The binder, a nanobody, covered a face of a STAS domain-containing protein from Actinomycetes that combined an N-terminal strand, a helix and the C-terminal tail. Much of that surface was nonpolar, with charged side chains along its border. Nothing was assayed: the structures and all effects on binding were predicted by a model.

Target sequence: LVVYRYDSPLFFANAEDFLRRAEAAVAAAHHPVHWFLLNAEANVEVDLTAVDTLDLLRDRLAARGVEFTMARVKQDLHDQLAAAGFVDRVSEDRIFATLPTAVRAYAAWHREHLGGTPDGLPREILGP

Starting nanobody: EVQLVESGGGLVQAGGSLRLSCVASGIDLRIYILAWYRQPPGNERDWVATILDEYTFYADSVKGRFTVSRDNAKNTLYLQMNSLEPEDTATYYCWDFNNRIWGQGTLVTVSS

Folding the sequences together gives this model.
């Protein structure tokens, strides 16, 4: 799991910069990355170019065995992504309201596919 | 390259307080999952506390006594330790989840 935040608006002017930085964050990991988690706190809107870039990022991550996921997705952004068909492509169960909810979902995925709890995510973080 | 450097450890009497610091250096250190671990003498590293974005989590043994916080402008993670007990004696490590990087540690000794 790698958690990433892009500190600029997601739209046509920033799309290539976002893509480069997101891929660099995964490439810099010194461990196997299974999920890329975009903290969308700073990204309250998207245009069609940014949605295309999110799809491209998702495809490139998938080629590396990395699942694209999102957290802190506010209602307006969610509605825009849904209208563009992106929510259907990612799946609702990979778009989270909070970082703790996303981390818990990752831990559940890890237990199911890899067994055990992920390193660095003790049960107190995972909740009851 | 990301580096984590802990400081603030020392000798303290039981019931005392210490504040540990972990300074992160390197590019793009908006790290959303940062943790404190501790290694008592002759034992394995135990989880102490985690800061996950704006959320904080604590091991049962330190709840109500320890507070984790961070200052993003200084790239610094803090651990405020109050009501220290001899069982809190350990080397304290800061840990970055994304990069799986440990600091070098800072020793805390709590005497009775």
């Amino acid at each position: 799991l790698v958690v990433y935040r892009y500190d600029s608006p997601l739209f046509f002017a920033n799309a290539e910069d976002f893509l480069r930085r997101a891929e660099a964050a995964v490439a810099a990991a010194h461990h196997p990355v299974h999920w890329f988690l975009l903290n969308a706190e700073a990204n309250v809107e998207v245009d069609l170019t940014a949605v295309d870039t999110l799809d491209l990022l998702r495809d490139r991550l998938a080629a590396r065995g990395v699942e694209f996921t999102m957290a802190r997705v506010k209602q307006d952004l969610h509605d825009q992504l849904a209208a563009a068909g992106f929510v259907d492509r990612v799946s609702e169960d990979r778009i989270f309201a909070t970082l703790p909810t996303a981390v818990r979902a990752y831990a559940a995925w890890h237990r199911e596919h890899l067994g055990g709890t992920p390193d660095g995510l003790p049960r107190e973080i995972l909740g009851p | 390259e990301v580096q984590l450097v802990e400081s603030g450890g020392g000798l303290v009497q039981a019931g005392g307080s210490l504040r540990l610091s972990c300074v992160a250096s390197g590019i793009d250190l908006r790290i959303y999952i940062l943790a404190w671990y501790r290694q008592p003498p002759g034992n394995e590293r135990d989880w102490v506390a985690t800061i996950l974005d704006e959320y904080t989590f604590y091991a049962d043994s330190v709840k109500g006594r320890f507070t984790v916080s961070r200052d993003n402008a200084k790239n610094t993670l803090y651990l405020q330790m109050n009501s220290l007990e001899p069982e809190d004696t350990a080397t304290y490590y800061c840990w970055d989840f994304n990069n799986r990087i440990w600091g070098q540690g800072t020793l805390v000794t709590v005497s009775s």

Numbering runs sequentially along each chain, without an antibody scheme. At the start, the binder's CDR1 lay against target V3, R5 and D7, its CDR2 against R72 and the L99, P100 and V103 helix, and its CDR3 against the first strand and the tail near L121. Framework W47 met the tail farther along.

In simulations of the complex, the R30K variant was predicted to bind about as favorably as the starting design. In CDR1, arginine had formed a salt bridge with target D7 while lying close to the like-charged R5. Lysine only grazed R5, so the loss of an attraction may have been offset by the relief of a repulsion.

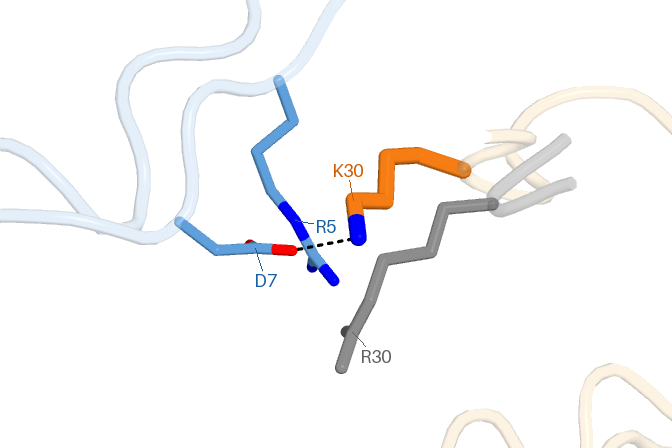
R30K beside target R5 and D7, with the old side chain gray, the new one orange and target residues blue. Throughout, dashed lines are the polar contacts of just the one model drawn; the text follows the consensus of the predictions, so the two can differ.

N98H against the starting design gave the predicted advantage to the start. The CDR3 asparagine had rested on target V2 and V3 and hydrogen-bonded to the V3 backbone. Histidine kept V2 and made a backbone hydrogen bond with target H31, but lost V3. The small amide probably suited the strand better, and new polar contacts from binder D53 did not compensate.

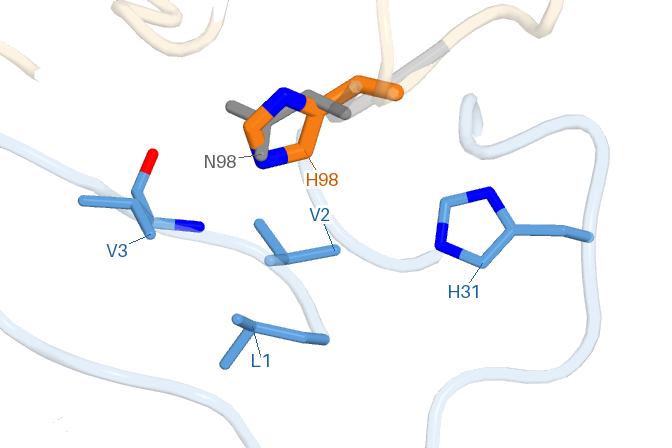
N98H with target L1, V2, V3 and H31.

Introducing Y32F/Y58P/R100E was expected to weaken binding. In CDR1, phenylalanine still lay on target V3 and R5 but lacked tyrosine's hydrogen bond to R5. The CDR2 proline gave up a faint contact with target E124, and the CDR3 glutamate stayed on target H31 despite the reversed charge. The cost could not be assigned to any one mutation.

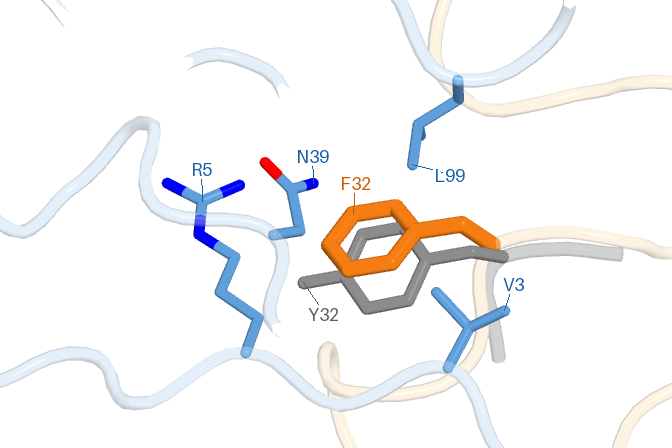
Y32F with target V3, R5, N39 and L99.

The R100Y variant was computed to bind about as well as the start. Tyrosine preserved this CDR3 position's contact with target H31 and also reached D119, suggesting that a positive charge was dispensable here.

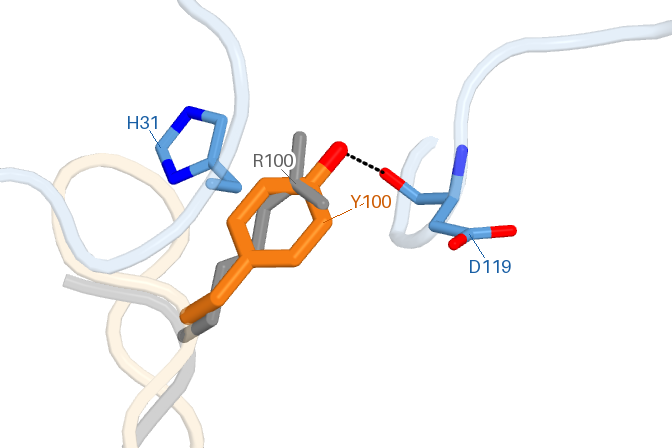
R100Y with target H31 and D119.

Y32S/F57Y against the start was a predicted tie. Serine abandoned target V3 and R5, while neighboring binder I31 settled on Y4 and R5, perhaps making up the difference. In CDR2, Y57 held on to target I125 but lost phenylalanine's contact with P100.

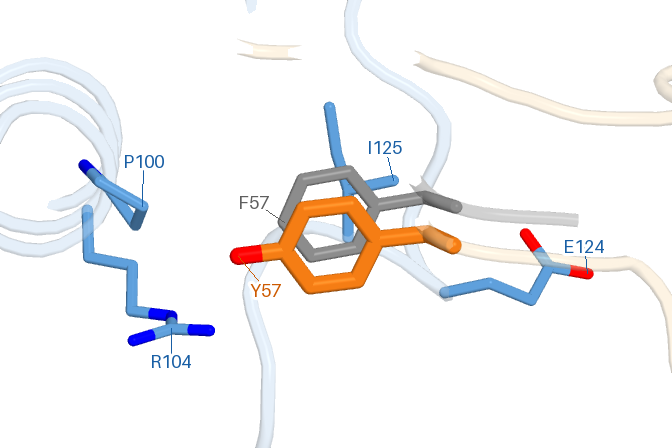
F57Y with target P100, R104, E124 and I125.

With F57L/F97W, binding was expected to weaken. Leucine likewise kept target I125 and lost P100. In CDR3, tryptophan retained phenylalanine's contacts with target L1, G120 and L121 and added a hydrogen bond to the D119 backbone. Binder R30 lost its salt bridge to D7, but these contacts did not clearly explain the decline.

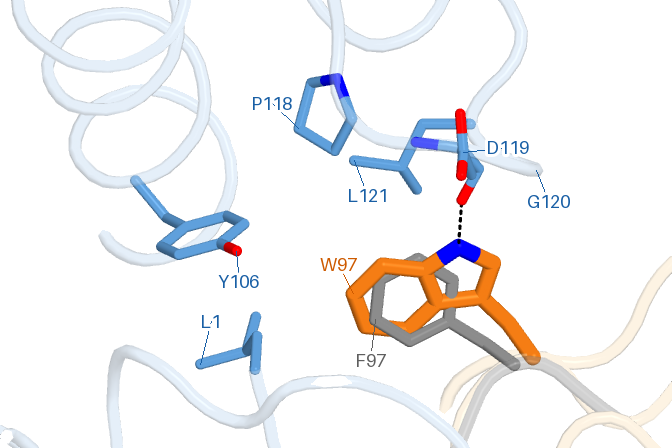
F97W with target L1, Y106 and P118 through L121.

The Y32R/F97L/N98F variant was predicted to bind far less favorably than the start, and its position on the target became too uncertain to read contacts. It put a positive charge where tyrosine had met target R5, shrank the side chain on L1 and L121, and removed the amide that bonded to V3. Any of these could have contributed.

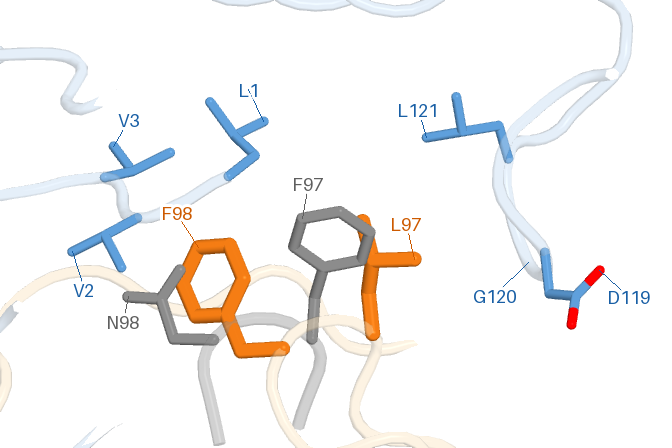
N98F and F97L with target L1 through V3 and D119 through L121.

Y32I/Y55K and the start came out level in predicted binding. Isoleucine covered target V3 and R5 without the hydrogen bond, while lysine in CDR2 let go of P100. Neither tyrosine appeared essential.

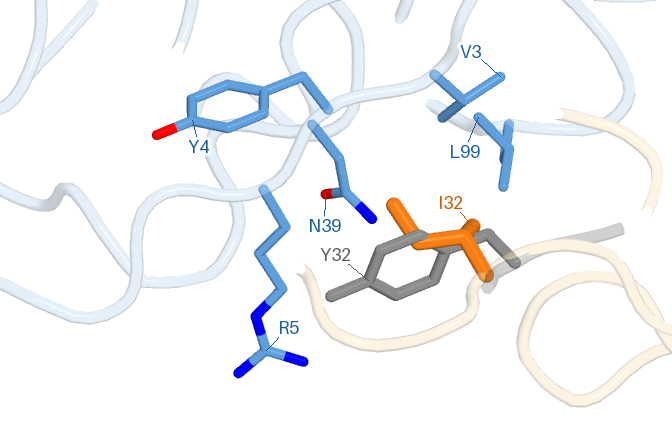
Y32I with target V3, Y4, R5, N39 and L99.

Introducing R30Y/L52M/R100L was expected to leave binding about the same. Y30 replaced the salt bridge to target D7 with a hydrogen bond, and binder L100 stayed on target H31. In CDR2, methionine kept target P100 and V103 and traded L99 for I125, consistent with a greasy patch that accepted either aliphatic side chain.

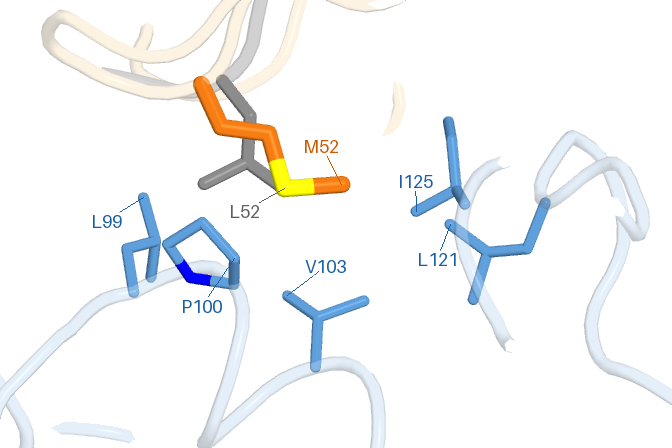
L52M with target L99, P100, V103, L121 and I125.

In simulations of the complex, the Y55T/N98T/R100S variant was predicted to bind less favorably than the start. The smaller residues at binder positions 55 and 100 only brushed target P100 and H31, respectively. Threonine at 98 left target V2 and V3 for hydrogen bonds with L1 and H31, and binder Y32 slipped off V3 and R5. The loss of the strand contact echoed N98H, though here it was not isolated.

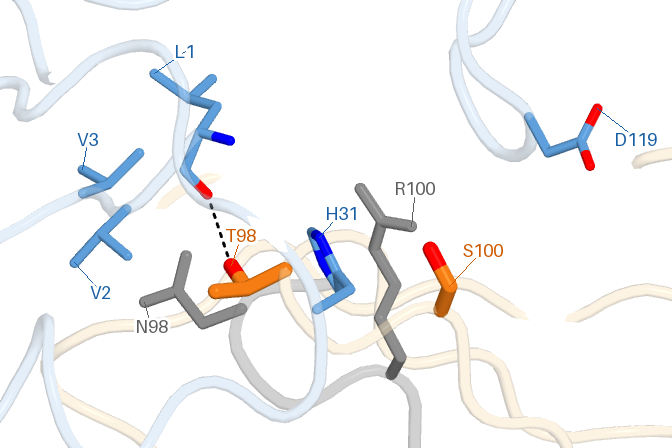
N98T and R100S with target L1, V2, V3, H31 and D119.

D53V/F57W against the start left the predicted advantage with the start. In CDR2, valine still touched target L99 and escaped the like-charged E41, but could not form aspartate's salt bridge with R72. Tryptophan added target E124 to P100 and I125, while binder T50 and L52 lost I125 and V103, respectively. Either the missing charge or crowding by the larger ring may have been responsible.

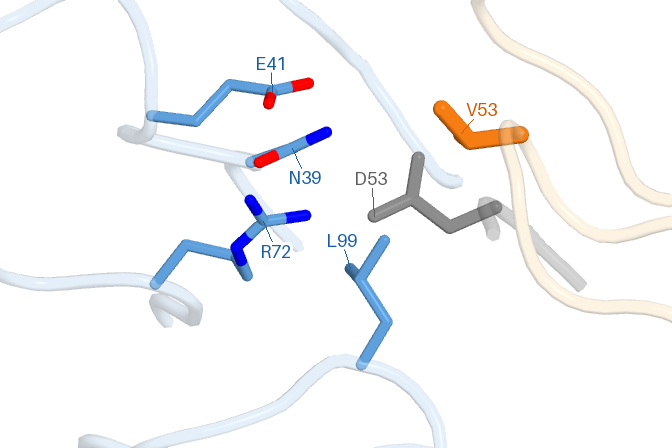
D53V with target N39, E41, R72 and L99.

With D28N/A59L/F97E, binding was expected to weaken greatly, and the binder could no longer be placed reliably. D28 in CDR1 had only skimmed target R21, and A59 in CDR2 had no lasting contact. The likeliest cause was therefore the charged glutamate replacing a ring that had lain on target L1, G120 and L121, although it was never tested alone.

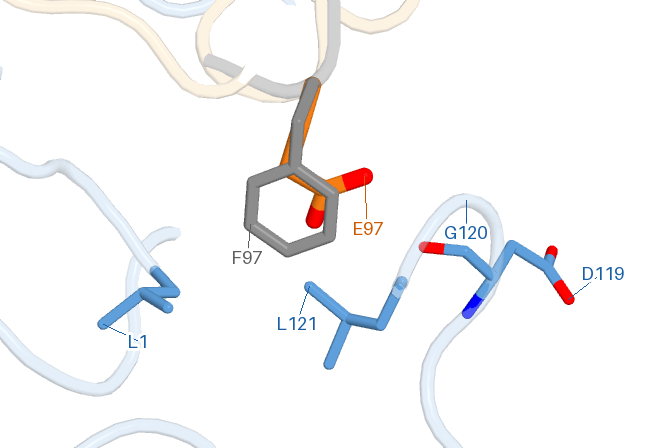
F97E with target L1, D119, G120 and L121.

The R30G/Y55H/Y58P variant roughly matched the start in modelled binding. Glycine gave up target R5 and D7, histidine kept a ring on P100, and proline again made no stable contact. The result supported the view that binder R30 contributed little overall and that P58 could be tolerated.

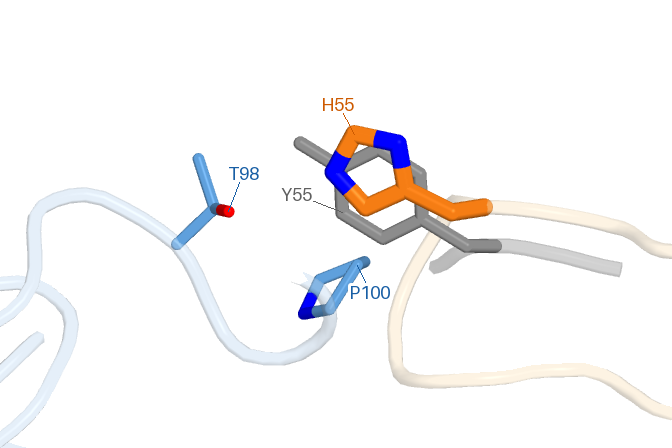
Y55H with target T98 and P100.

D28T/L34M/N99H against the start was also a predicted tie. In CDR1, threonine lost the marginal contact with target R21, and position 34 stayed off the target. In CDR3, histidine grazed target H30 where asparagine had grazed A28 and H30. All these positions were peripheral, and the starting design remained the best so far.

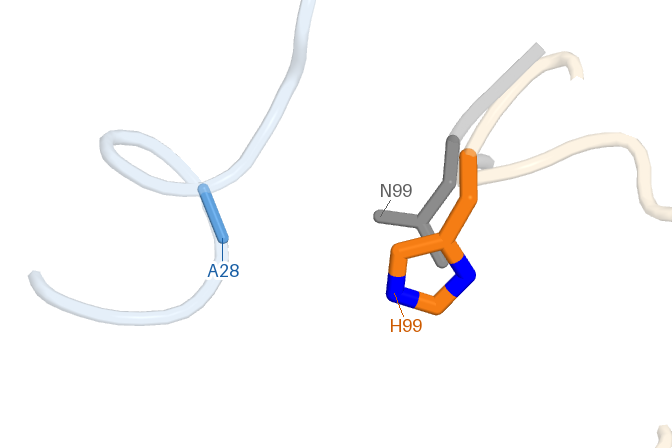
N99H with target A28.

Introducing L29T/F57Y was expected to improve binding, and this variant became the best design so far. In CDR1, the small polar threonine reached target Y4, whereas leucine had made no lasting contact. Y57 again kept I125 and lost P100. Its earlier appearance in a tie hinted that T29 mattered more, but neither mutation was isolated.

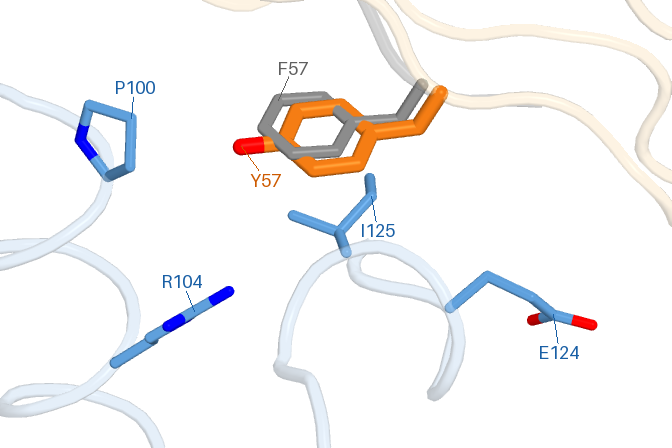
F57Y with target P100, R104, E124 and I125.

The I33F variant was predicted to bind more favorably than the best design so far, and the mutation was carried forward. The CDR1 isoleucine had by then only brushed target V3 and V103. Phenylalanine rested on V3 and reached L121, probably filling nonpolar space between strand and tail. Binder T29 lost Y4 and Y32 lost V3, while D53 gained a salt bridge to R5 and a hydrogen bond to N39. Those same gains had accompanied the unfavorable N98H, so the ring seemed the better explanation.

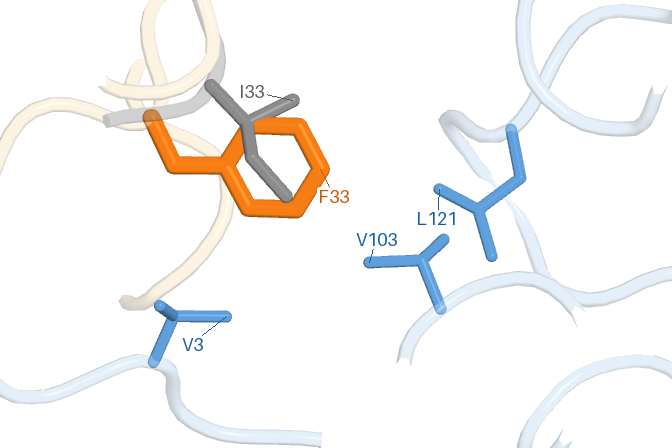
I33F with target V3, V103 and L121.

I31N/Y32D/Y55W against the best design so far gave the predicted advantage to the variant, which was kept. CDR1 position 31 had no stable contact before or after. Y32 had drifted off the target, whereas aspartate formed a salt bridge with R5 and a hydrogen bond with N39. Tryptophan at 55 spread from target P100 onto R72 and T98. Binder F33 lost V3, but T29 regained Y4 and bonded to the R5 backbone, and D53 and E54 moved clear of the like-charged E41. Better charge pairing and broader ring contact were both plausible causes.

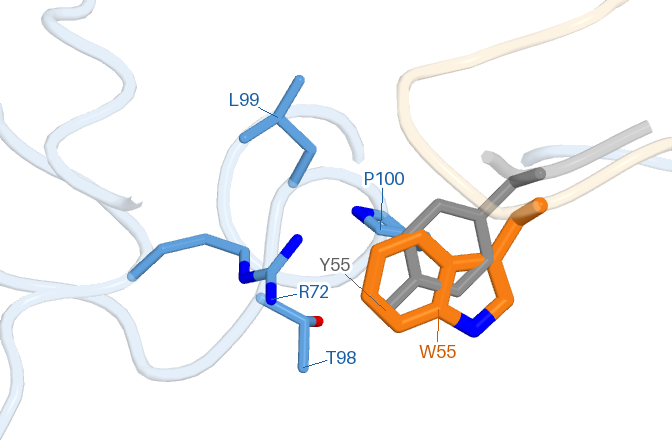
Y55W with target R72, T98, L99 and P100.

This last variant was the overall best, carrying L29T/I31N/Y32D/I33F/Y55W/F57Y. It was predicted to bind far better than the start, with a confidently modelled interface.

Final nanobody: EVQLVESGGGLVQAGGSLRLSCVASGIDTRNDFLAWYRQPPGNERDWVATILDEWTYYADSVKGRFTVSRDNAKNTLYLQMNSLEPEDTATYYCWDFNNRIWGQGTLVTVSS

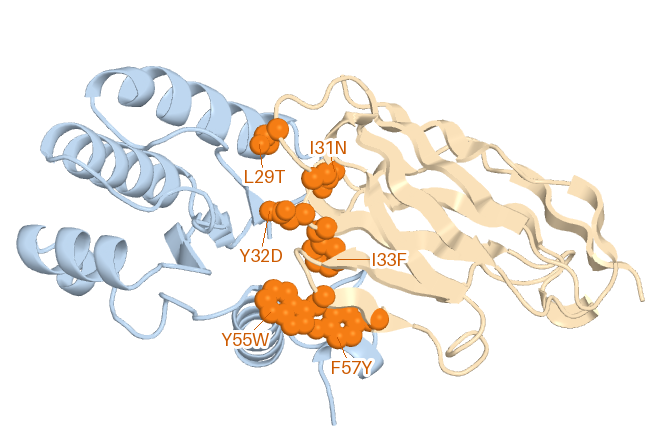
The final complex, with the target pale blue, the binder pale orange and side chains that differ from the start as orange spheres.

Taken together, the predictions favored a nonpolar center with an acidic rim. In the center, binder F33 and F97 shared target L121, an aliphatic residue at 52 covered the helix, and W47, T50 and Y57 met the tail from P122 to I125. N98 supplied a small amide for the backbone of target V3. At the rim, binder D32 and D53 paired with target R5, D53 and E54 with R72, and D28 with R21, while a small polar T29 met the Y4 to D7 stretch and a broad ring at 55 covered R72 and P100. Of the retained mutations, only I33F was tested alone and predicted to help.

Binder positions 30 and 100 appeared tolerant, as did the noncontacting position 34. The predictions argued against replacing N98 and, less certainly because other mutations came along, against changing F97 (especially to a charged residue), removing the acid at 53, or placing a positive charge at 32 opposite target R5.